An arginine on a helix of the Cytophagales ribonuclease P protein component sits paired with two aspartates of the starting nanobody, in a site that also spans strands and loops. The structures and binding effects described here are computed, and none is measured.

Target sequence: MRHTLPRHERLSSKKLIADLFKRGKAHTHYPIRLIYLPVEELEHHQVLFTVPRRHFKKAVDRNRLKRQMREAYRQHKHLITYKSPGDVHFLLGYIYIARDKNSYQRIETKILESLYRLKK

Starting nanobody: EVQLVESGGGLVQPGGSLRLSCAASGRTFSNYDMGWFRQAPGQEREFVALIDTTDDEKDYSDSAKGRFTISRDNAKNTVYLQMNSLKPEDTGVYFCAAFDPRDPYGEYWGQGTQVTVSS

Here is the predicted structure of the unmutated complex.
Amino acid sequence: MRHTLPRHERLSSKKLIADLFKRGKAHTHYPIRLIYLPVEELEHHQVLFTVPRRHFKKAVDRNRLKRQMREAYRQHKHLITYKSPGDVHFLLGYIYIARDKNSYQRIETKILESLYRLKK
Amino acid sequence: EVQLVESGGGLVQPGGSLRLSCAASGRTFSNYDMGWFRQAPGQEREFVALIDTTDDEKDYSDSAKGRFTISRDNAKNTVYLQMNSLKPEDTGVYFCAAFDPRDPYGEYWGQGTQVTVSS
Repeated sequence: MRHTLPRHERLSSKKLIADLFKRGKAHTHYPIRLIYLPVEELEHHQVLFTVPRRHFKKAVDRNRLKRQMREAYRQHKHLITYKSPGDVHFLLGYIYIARDKNSYQRIETKILESLYRLKK
Repeated sequence: EVQLVESGGGLVQPGGSLRLSCAASGRTFSNYDMGWFRQAPGQEREFVALIDTTDDEKDYSDSAKGRFTISRDNAKNTVYLQMNSLKPEDTGVYFCAAFDPRDPYGEYWGQGTQVTVSS
């Protein structure tokens, strides 16, 4: 199975990001919080990853955690990939809410749980 | 803001049970994810259990699964942690936490209640 995260699947639109955080619903699988918003006209899922600066002062730590979340999502996003016409796609915001570094394995497990919950 | 007050801690023998309560006041309790964390002296605060606001979905640490149960009563603005089959390793200060699901900085903590599991 291909495990890519192309640019069109990366959420970068300021307007869409504002919509996500204003109207999105949240599922929390500690240390991971997912904010999600279904959008009918969206052609692909779009995802962002954030690590709050006040929890981690060093950029290297924030970038490592973002990379770990992104890799976990990339490996498992097939669980929510739909091929039917009229399928709804999501804006997704993954937030690392813990103040300590968790292992990749725990991050991956919680990302996987979040995707399973969305699939329902 | 949300104010959280834990109660129900105490001394218990291994194998025993305790029920912790966390009373919330201030903002509407039902809008927040609620969780329990614990901290032994000299250790980092660790996750125990969380109940989210969306679907009563519950999440547990590996050490809590099968022994602890989180629940909430929105009418009483109270979250509970039922702890069964307690072990000395469960000793610590137990904190109640409330998390705003739309704000990564929106977190509130109680002052904690001591749980001691010793023979």

Numbering runs sequentially along each chain and follows no antibody scheme. That arginine is target Arg117, and its partners are Asp52 and Asp55 in the binder's CDR2. Binder framework residues Phe37 and Phe47 rest against target Tyr30, while CDR3 runs past target Ala26 and Arg33. Each round alters the parent, meaning the best design so far, and is judged against it.

Round 1 combines p.Leu50Ala and p.Asp55Thr in CDR2, and the predicted effect is negative. In the parent, Leu50 lies against target Thr28 and Asp55 pairs with target Arg117. The variant cannot be placed reliably. Lost bulk, lost charge or both could be responsible.

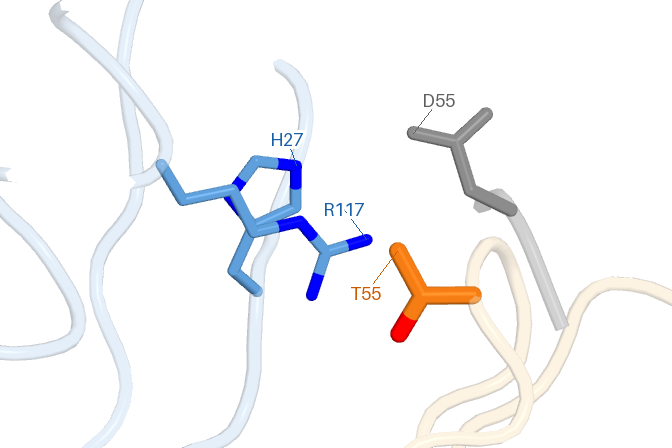
The p.Asp55Thr substitution near target His27 and Arg117, with the old side chain gray, the new one orange and target residues blue. The close-ups each come from a single predicted structure, whose polar contacts are dashed; a bond that most other predictions lack is treated as absent in the text.

Round 2 tries p.Leu50Tyr alone, with a strongly negative predicted effect. Again no dependable binding arrangement emerges. A rigid aromatic ring may fit poorly where leucine meets target Thr28, and since the alanine variant also loses, the medium-sized leucine remains the safer choice.

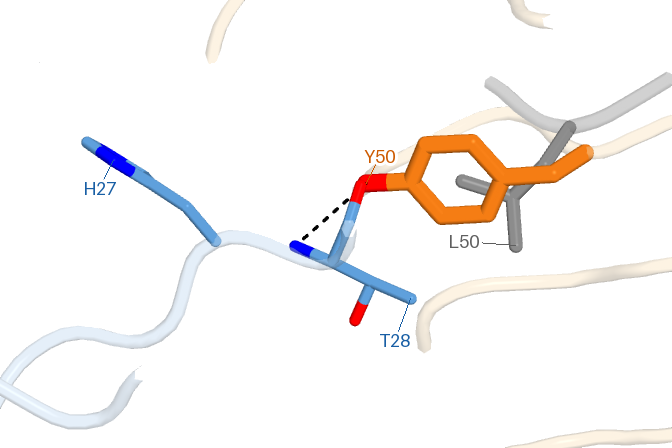
The p.Leu50Tyr substitution beside target His27 and Thr28.

For p.Arg102Asn in CDR3, round 3, the predicted effect is strongly positive. Arginine hydrogen-bonds to the backbone of target Gly24, whereas asparagine bonds to target Lys25. The binder also shifts: its Asp33 trades a side-chain hydrogen bond to target Thr28 for a backbone one and gains a salt bridge to target Arg117, while binder Glu44 leaves the like-charged target Asp100. Removing a positive charge from this basic surface plausibly helps, though the benefit may be spread across the new arrangement. This variant becomes the parent.

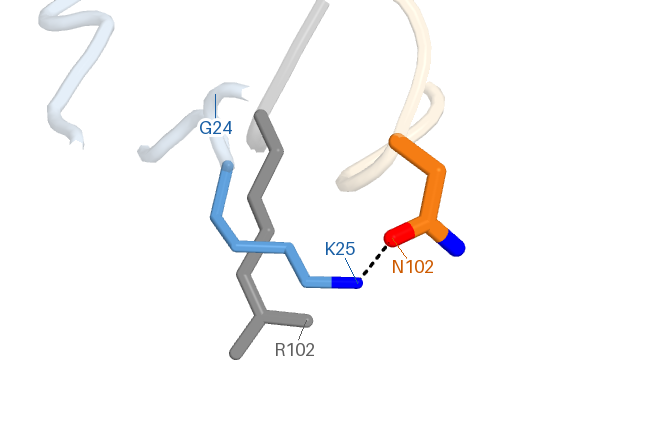
The p.Arg102Asn substitution with target Gly24 and Lys25, the old binder overlaid on the new pose.

Round 4 brings p.Asp52Ser in CDR2 and p.Phe99Trp in CDR3, and their predicted effect is positive. Serine only grazes target Arg117, against which the aspartate rests in the parent. Tryptophan keeps phenylalanine's contact with target Thr28 and extends to target Arg33 and Ile97. The broader ring is an attractive explanation, but neither substitution is tested alone. Both are carried forward.

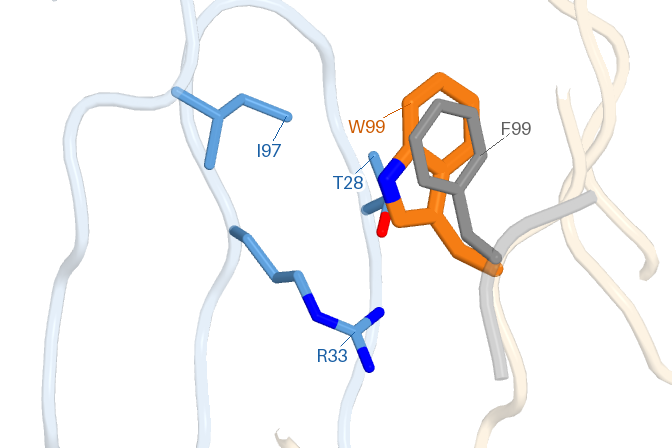
The p.Phe99Trp substitution among target Thr28, Arg33 and Ile97.

In round 5, p.Asp100Gln in CDR3 has a strongly negative predicted effect. Its backbone hydrogen bond to target Arg33 survives, yet binder Asp33 loses its salt bridge to target Arg117 and binder Asn102 its bond to target Lys25. The aspartate side chain may therefore support the loop's shape or its electrostatic fit, even though the direct contact uses only the backbone.

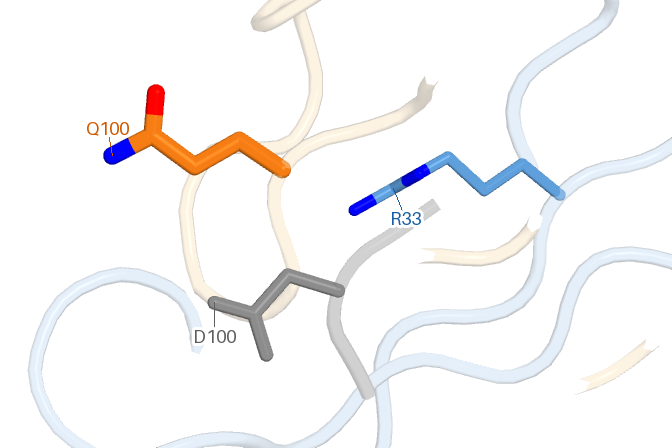
The p.Asp100Gln substitution next to target Arg33.

Round 6 reverses a CDR1 charge with p.Asp33Lys, and the predicted effect is sharply negative. The parent's aspartate bonds to the backbone of target Thr28 and pairs with target Arg117; the variant has no trustworthy placement. Lysine cannot accept a hydrogen bond as a carboxylate does, and probably repels the arginine.

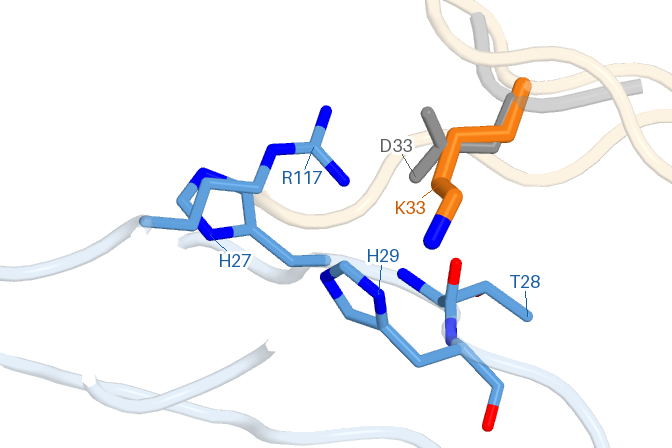
The p.Asp33Lys substitution near target His27, Thr28, His29 and Arg117.

Round 7 joins p.Asp33Tyr to p.Tyr105Asn in CDR3, for a large negative predicted effect. The first removes the charge facing target Arg117, and the second removes the ring resting on target Phe21. How the variant would sit is uncertain. The result fits a need for an acid at binder position 33, without separating the two losses.

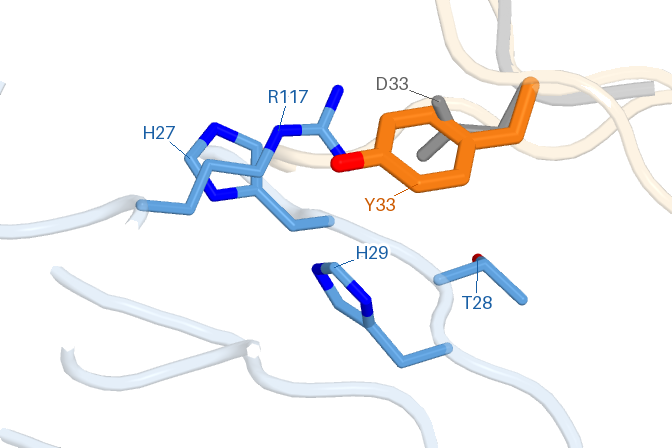
The p.Asp33Tyr substitution near target Thr28 and Arg117.

With p.Thr54Lys in CDR2 and p.Pro104Asp in CDR3, the predicted effect in round 8 is strongly negative. In the parent, Thr54 touches target Arg117 and Lys120, hydrogen-bonding to the former, while Pro104 nestles against target Phe21, Gly24 and Ile35. No reliable complex is obtained. Either a lysine among positive charges or a carboxylate on a nonpolar patch could account for this.

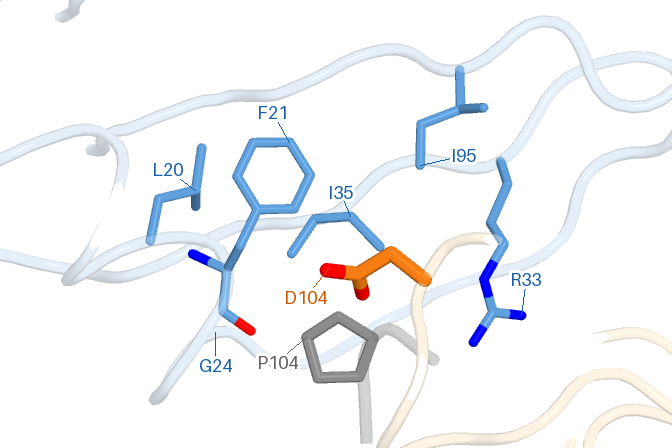
The p.Pro104Asp substitution beside target Phe21, Gly24, Arg33 and Ile35.

Round 9 pairs p.Asp100Pro with p.Gly106Ser in CDR3, and the predicted effect is heavily negative. Proline retains the backbone bond to target Arg33, and serine brushes target Arg54 where glycine brushes target Arg33. The binder moves, however, separating its Trp99 from target Thr28 and breaking the salt bridge between its Asp33 and target Arg117. Both substitutions restrict backbone freedom, so either could distort the loop.

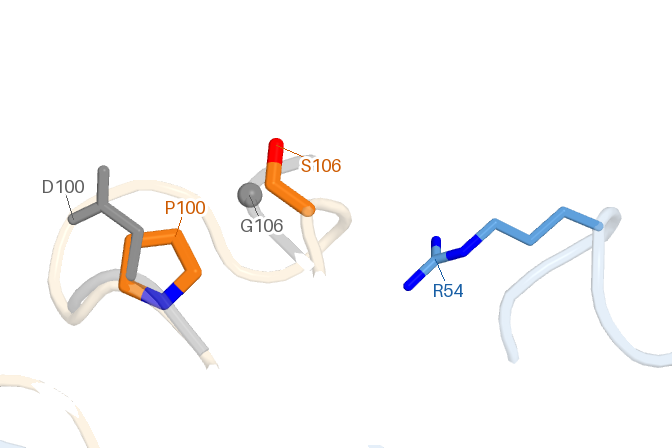
The p.Asp100Pro and p.Gly106Ser substitutions with target Arg54, the old binder overlaid on the new pose.

A strongly negative predicted effect follows p.Trp99Arg and p.Asn102Arg in round 10. These replace the ring spanning target Thr28, Arg33 and Ile97 and the amide bonded to target Lys25, and the variant's position is unresolved. Added positive charge probably suits this surface poorly, consistent with round 3, where asparagine outperforms arginine at binder position 102.

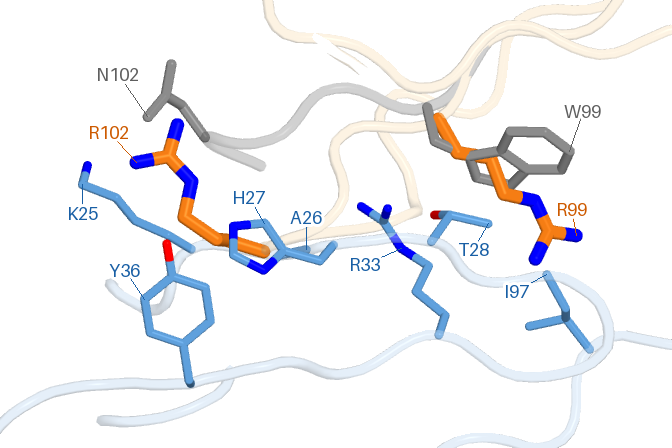
The p.Trp99Arg and p.Asn102Arg substitutions near target Lys25, Thr28, Arg33 and Ile97.

Round 11 exchanges two CDR3 prolines through p.Pro101Thr and p.Pro104Ala, and the predicted effect is positive. Threonine preserves the main-chain hydrogen bond with target Ala26 and adds packing against it. Alanine gives up target Gly24 but still touches target Phe21 and Ile35 and keeps the backbone bond to target Arg33. The added packing or a less constrained loop may help, with the credit undivided. This variant becomes the parent.

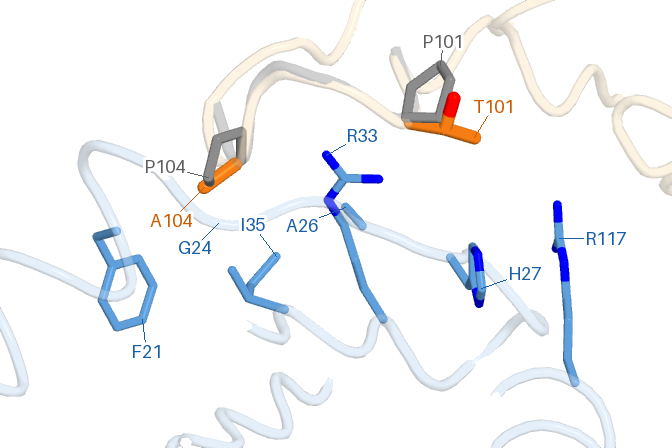
The p.Pro101Thr and p.Pro104Ala substitutions with target Phe21, Ala26, Arg33 and Ile35.

In round 12, p.Asp59Glu in CDR2 and p.Ala104Val give a negative predicted effect. Aspartate bridges target Arg106 and Lys110, while the longer glutamate pairs only with Lys110 and approaches the like-charged target Glu113. Valine keeps alanine's contacts and adds target Gly24. The poorer charge pairing seems the likelier cause, though valine is not tested separately.

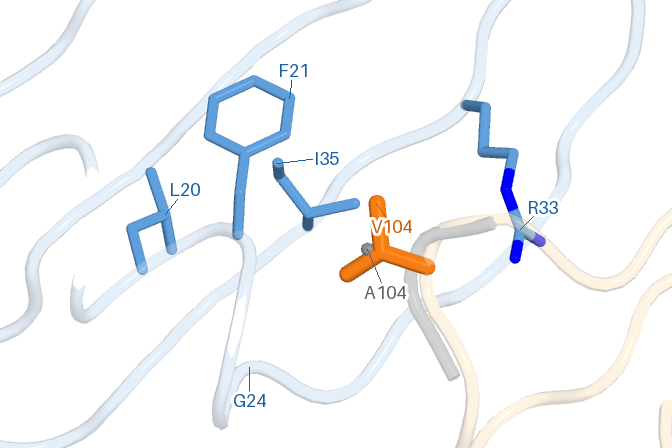
The p.Ala104Val substitution beside target Phe21, Gly24, Arg33 and Ile35.

Round 13 introduces p.Thr101Trp and p.Gly106Glu, whose predicted effect is strongly negative. The parent's threonine lies against target Ala26 and its glycine skims target Arg33, but the variant finds no convincing position. Either larger side chain might crowd the interface or reshape CDR3.

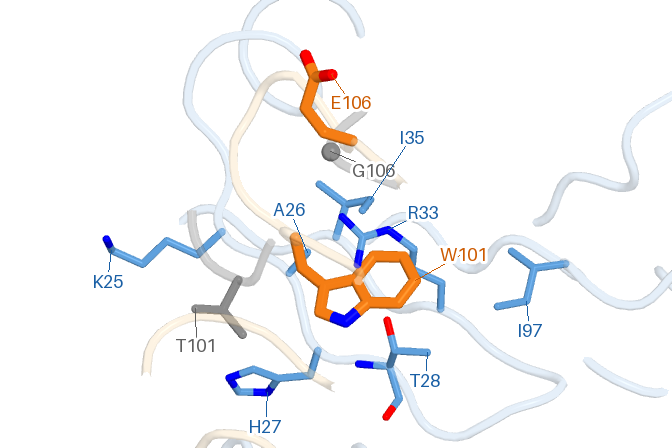
The p.Thr101Trp and p.Gly106Glu substitutions near target Ala26, Arg33 and Ile35.

For p.Glu57Arg in CDR2, round 14, the predicted effect is about neutral. The salt bridge to target Lys120 disappears, and arginine makes only glancing contact with target Glu113. Binder Thr54 gains a hydrogen bond to target Arg117, while binder Thr101 loses its packing on target Ala26. The Lys120 pairing thus appears dispensable, but the parent stays.

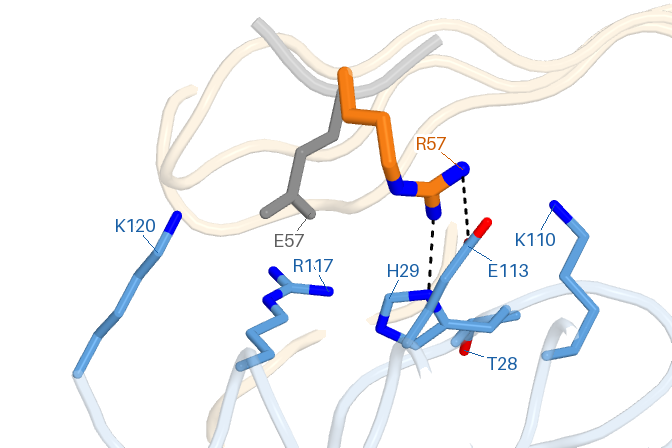
The p.Glu57Arg substitution near target Glu113, Arg117 and Lys120.

Round 15 tests p.Thr101Val with p.Ala104Pro, and the predicted effect is essentially neutral. Valine keeps the main-chain bond to target Ala26 without threonine's packing, and proline regains target Gly24. Proline at binder position 104 therefore seems compatible with the interface, which cautions against crediting alanine for round 11. The parent is retained.

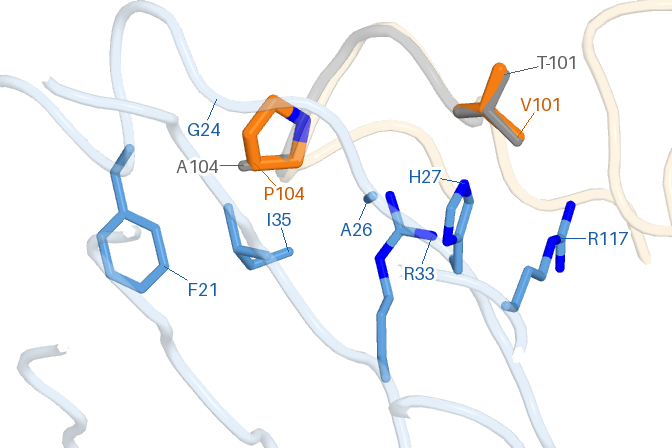
The p.Thr101Val and p.Ala104Pro substitutions with target Phe21, Gly24, Ala26 and Ile35.

Round 16 combines p.Asp100Glu and p.Ala104Asp, with a strongly negative predicted effect. Glutamate keeps the backbone bond to target Arg33, but the new aspartate holds none of alanine's contacts steadily. The binder also loses its Asp33 salt bridge to target Arg117, its Asn102 bond to target Lys25 and its Asp103 backbone bond to target Arg33. Extra negative charge is apparently no general remedy, even on a basic target, although the two substitutions cannot be judged apart.

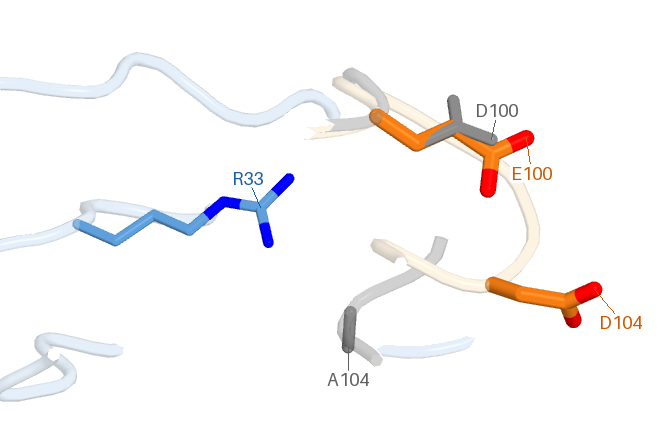
The p.Asp100Glu and p.Ala104Asp substitutions with target Arg33, the old binder overlaid on the new pose.

The best design overall comes from round 11 and carries p.Asp52Ser, p.Phe99Trp, p.Pro101Thr, p.Arg102Asn and p.Pro104Ala. It is predicted to be far better than the starting nanobody, and its interface is modelled with confidence.

Final sequence: EVQLVESGGGLVQPGGSLRLSCAASGRTFSNYDMGWFRQAPGQEREFVALISTTDDEKDYSDSAKGRFTISRDNAKNTVYLQMNSLKPEDTGVYFCAAWDTNDAYGEYWGQGTQVTVSS

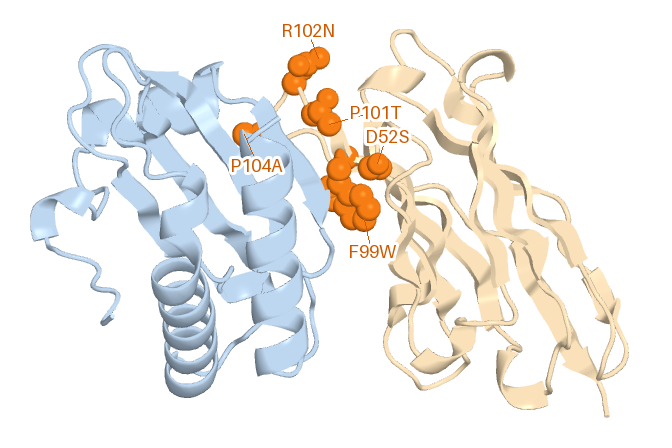
The final complex, with the target pale blue, the binder pale orange and side chains that differ from the start shown as orange spheres.

The predictions favor short, well-placed acids on the binder: Asp33 for target Arg117 and the Thr28 backbone, and probably Asp59 for target Arg106 and Lys110. They favor keeping binder Asp100, since every variant replacing it fares far worse and loses the salt bridge at binder Asp33.

Elsewhere, the preferred CDR3 offers a broad ring at 99 over target Thr28, Arg33 and Ile97, a compact residue at 101 beside target Ala26, a neutral amide at 102 for target Lys25, and a small nonpolar residue at 104 against target Phe21 and Ile35. Its backbone hydrogen-bonds to target Ala26 and Arg33. Aromatic contacts complete the modelled interface, with binder Tyr105 on target Phe21 and the unvaried framework Phe37 and Phe47 on target Tyr30.

On the binder, the predictions disfavor positive charge at 33 or 102 and tyrosine at 50. Evidence from paired substitutions also argues, less firmly, against positive charge at 54 or 99, an acid at 104, and bulk at 101 or 106. Position 57, by contrast, appears to tolerate either charge.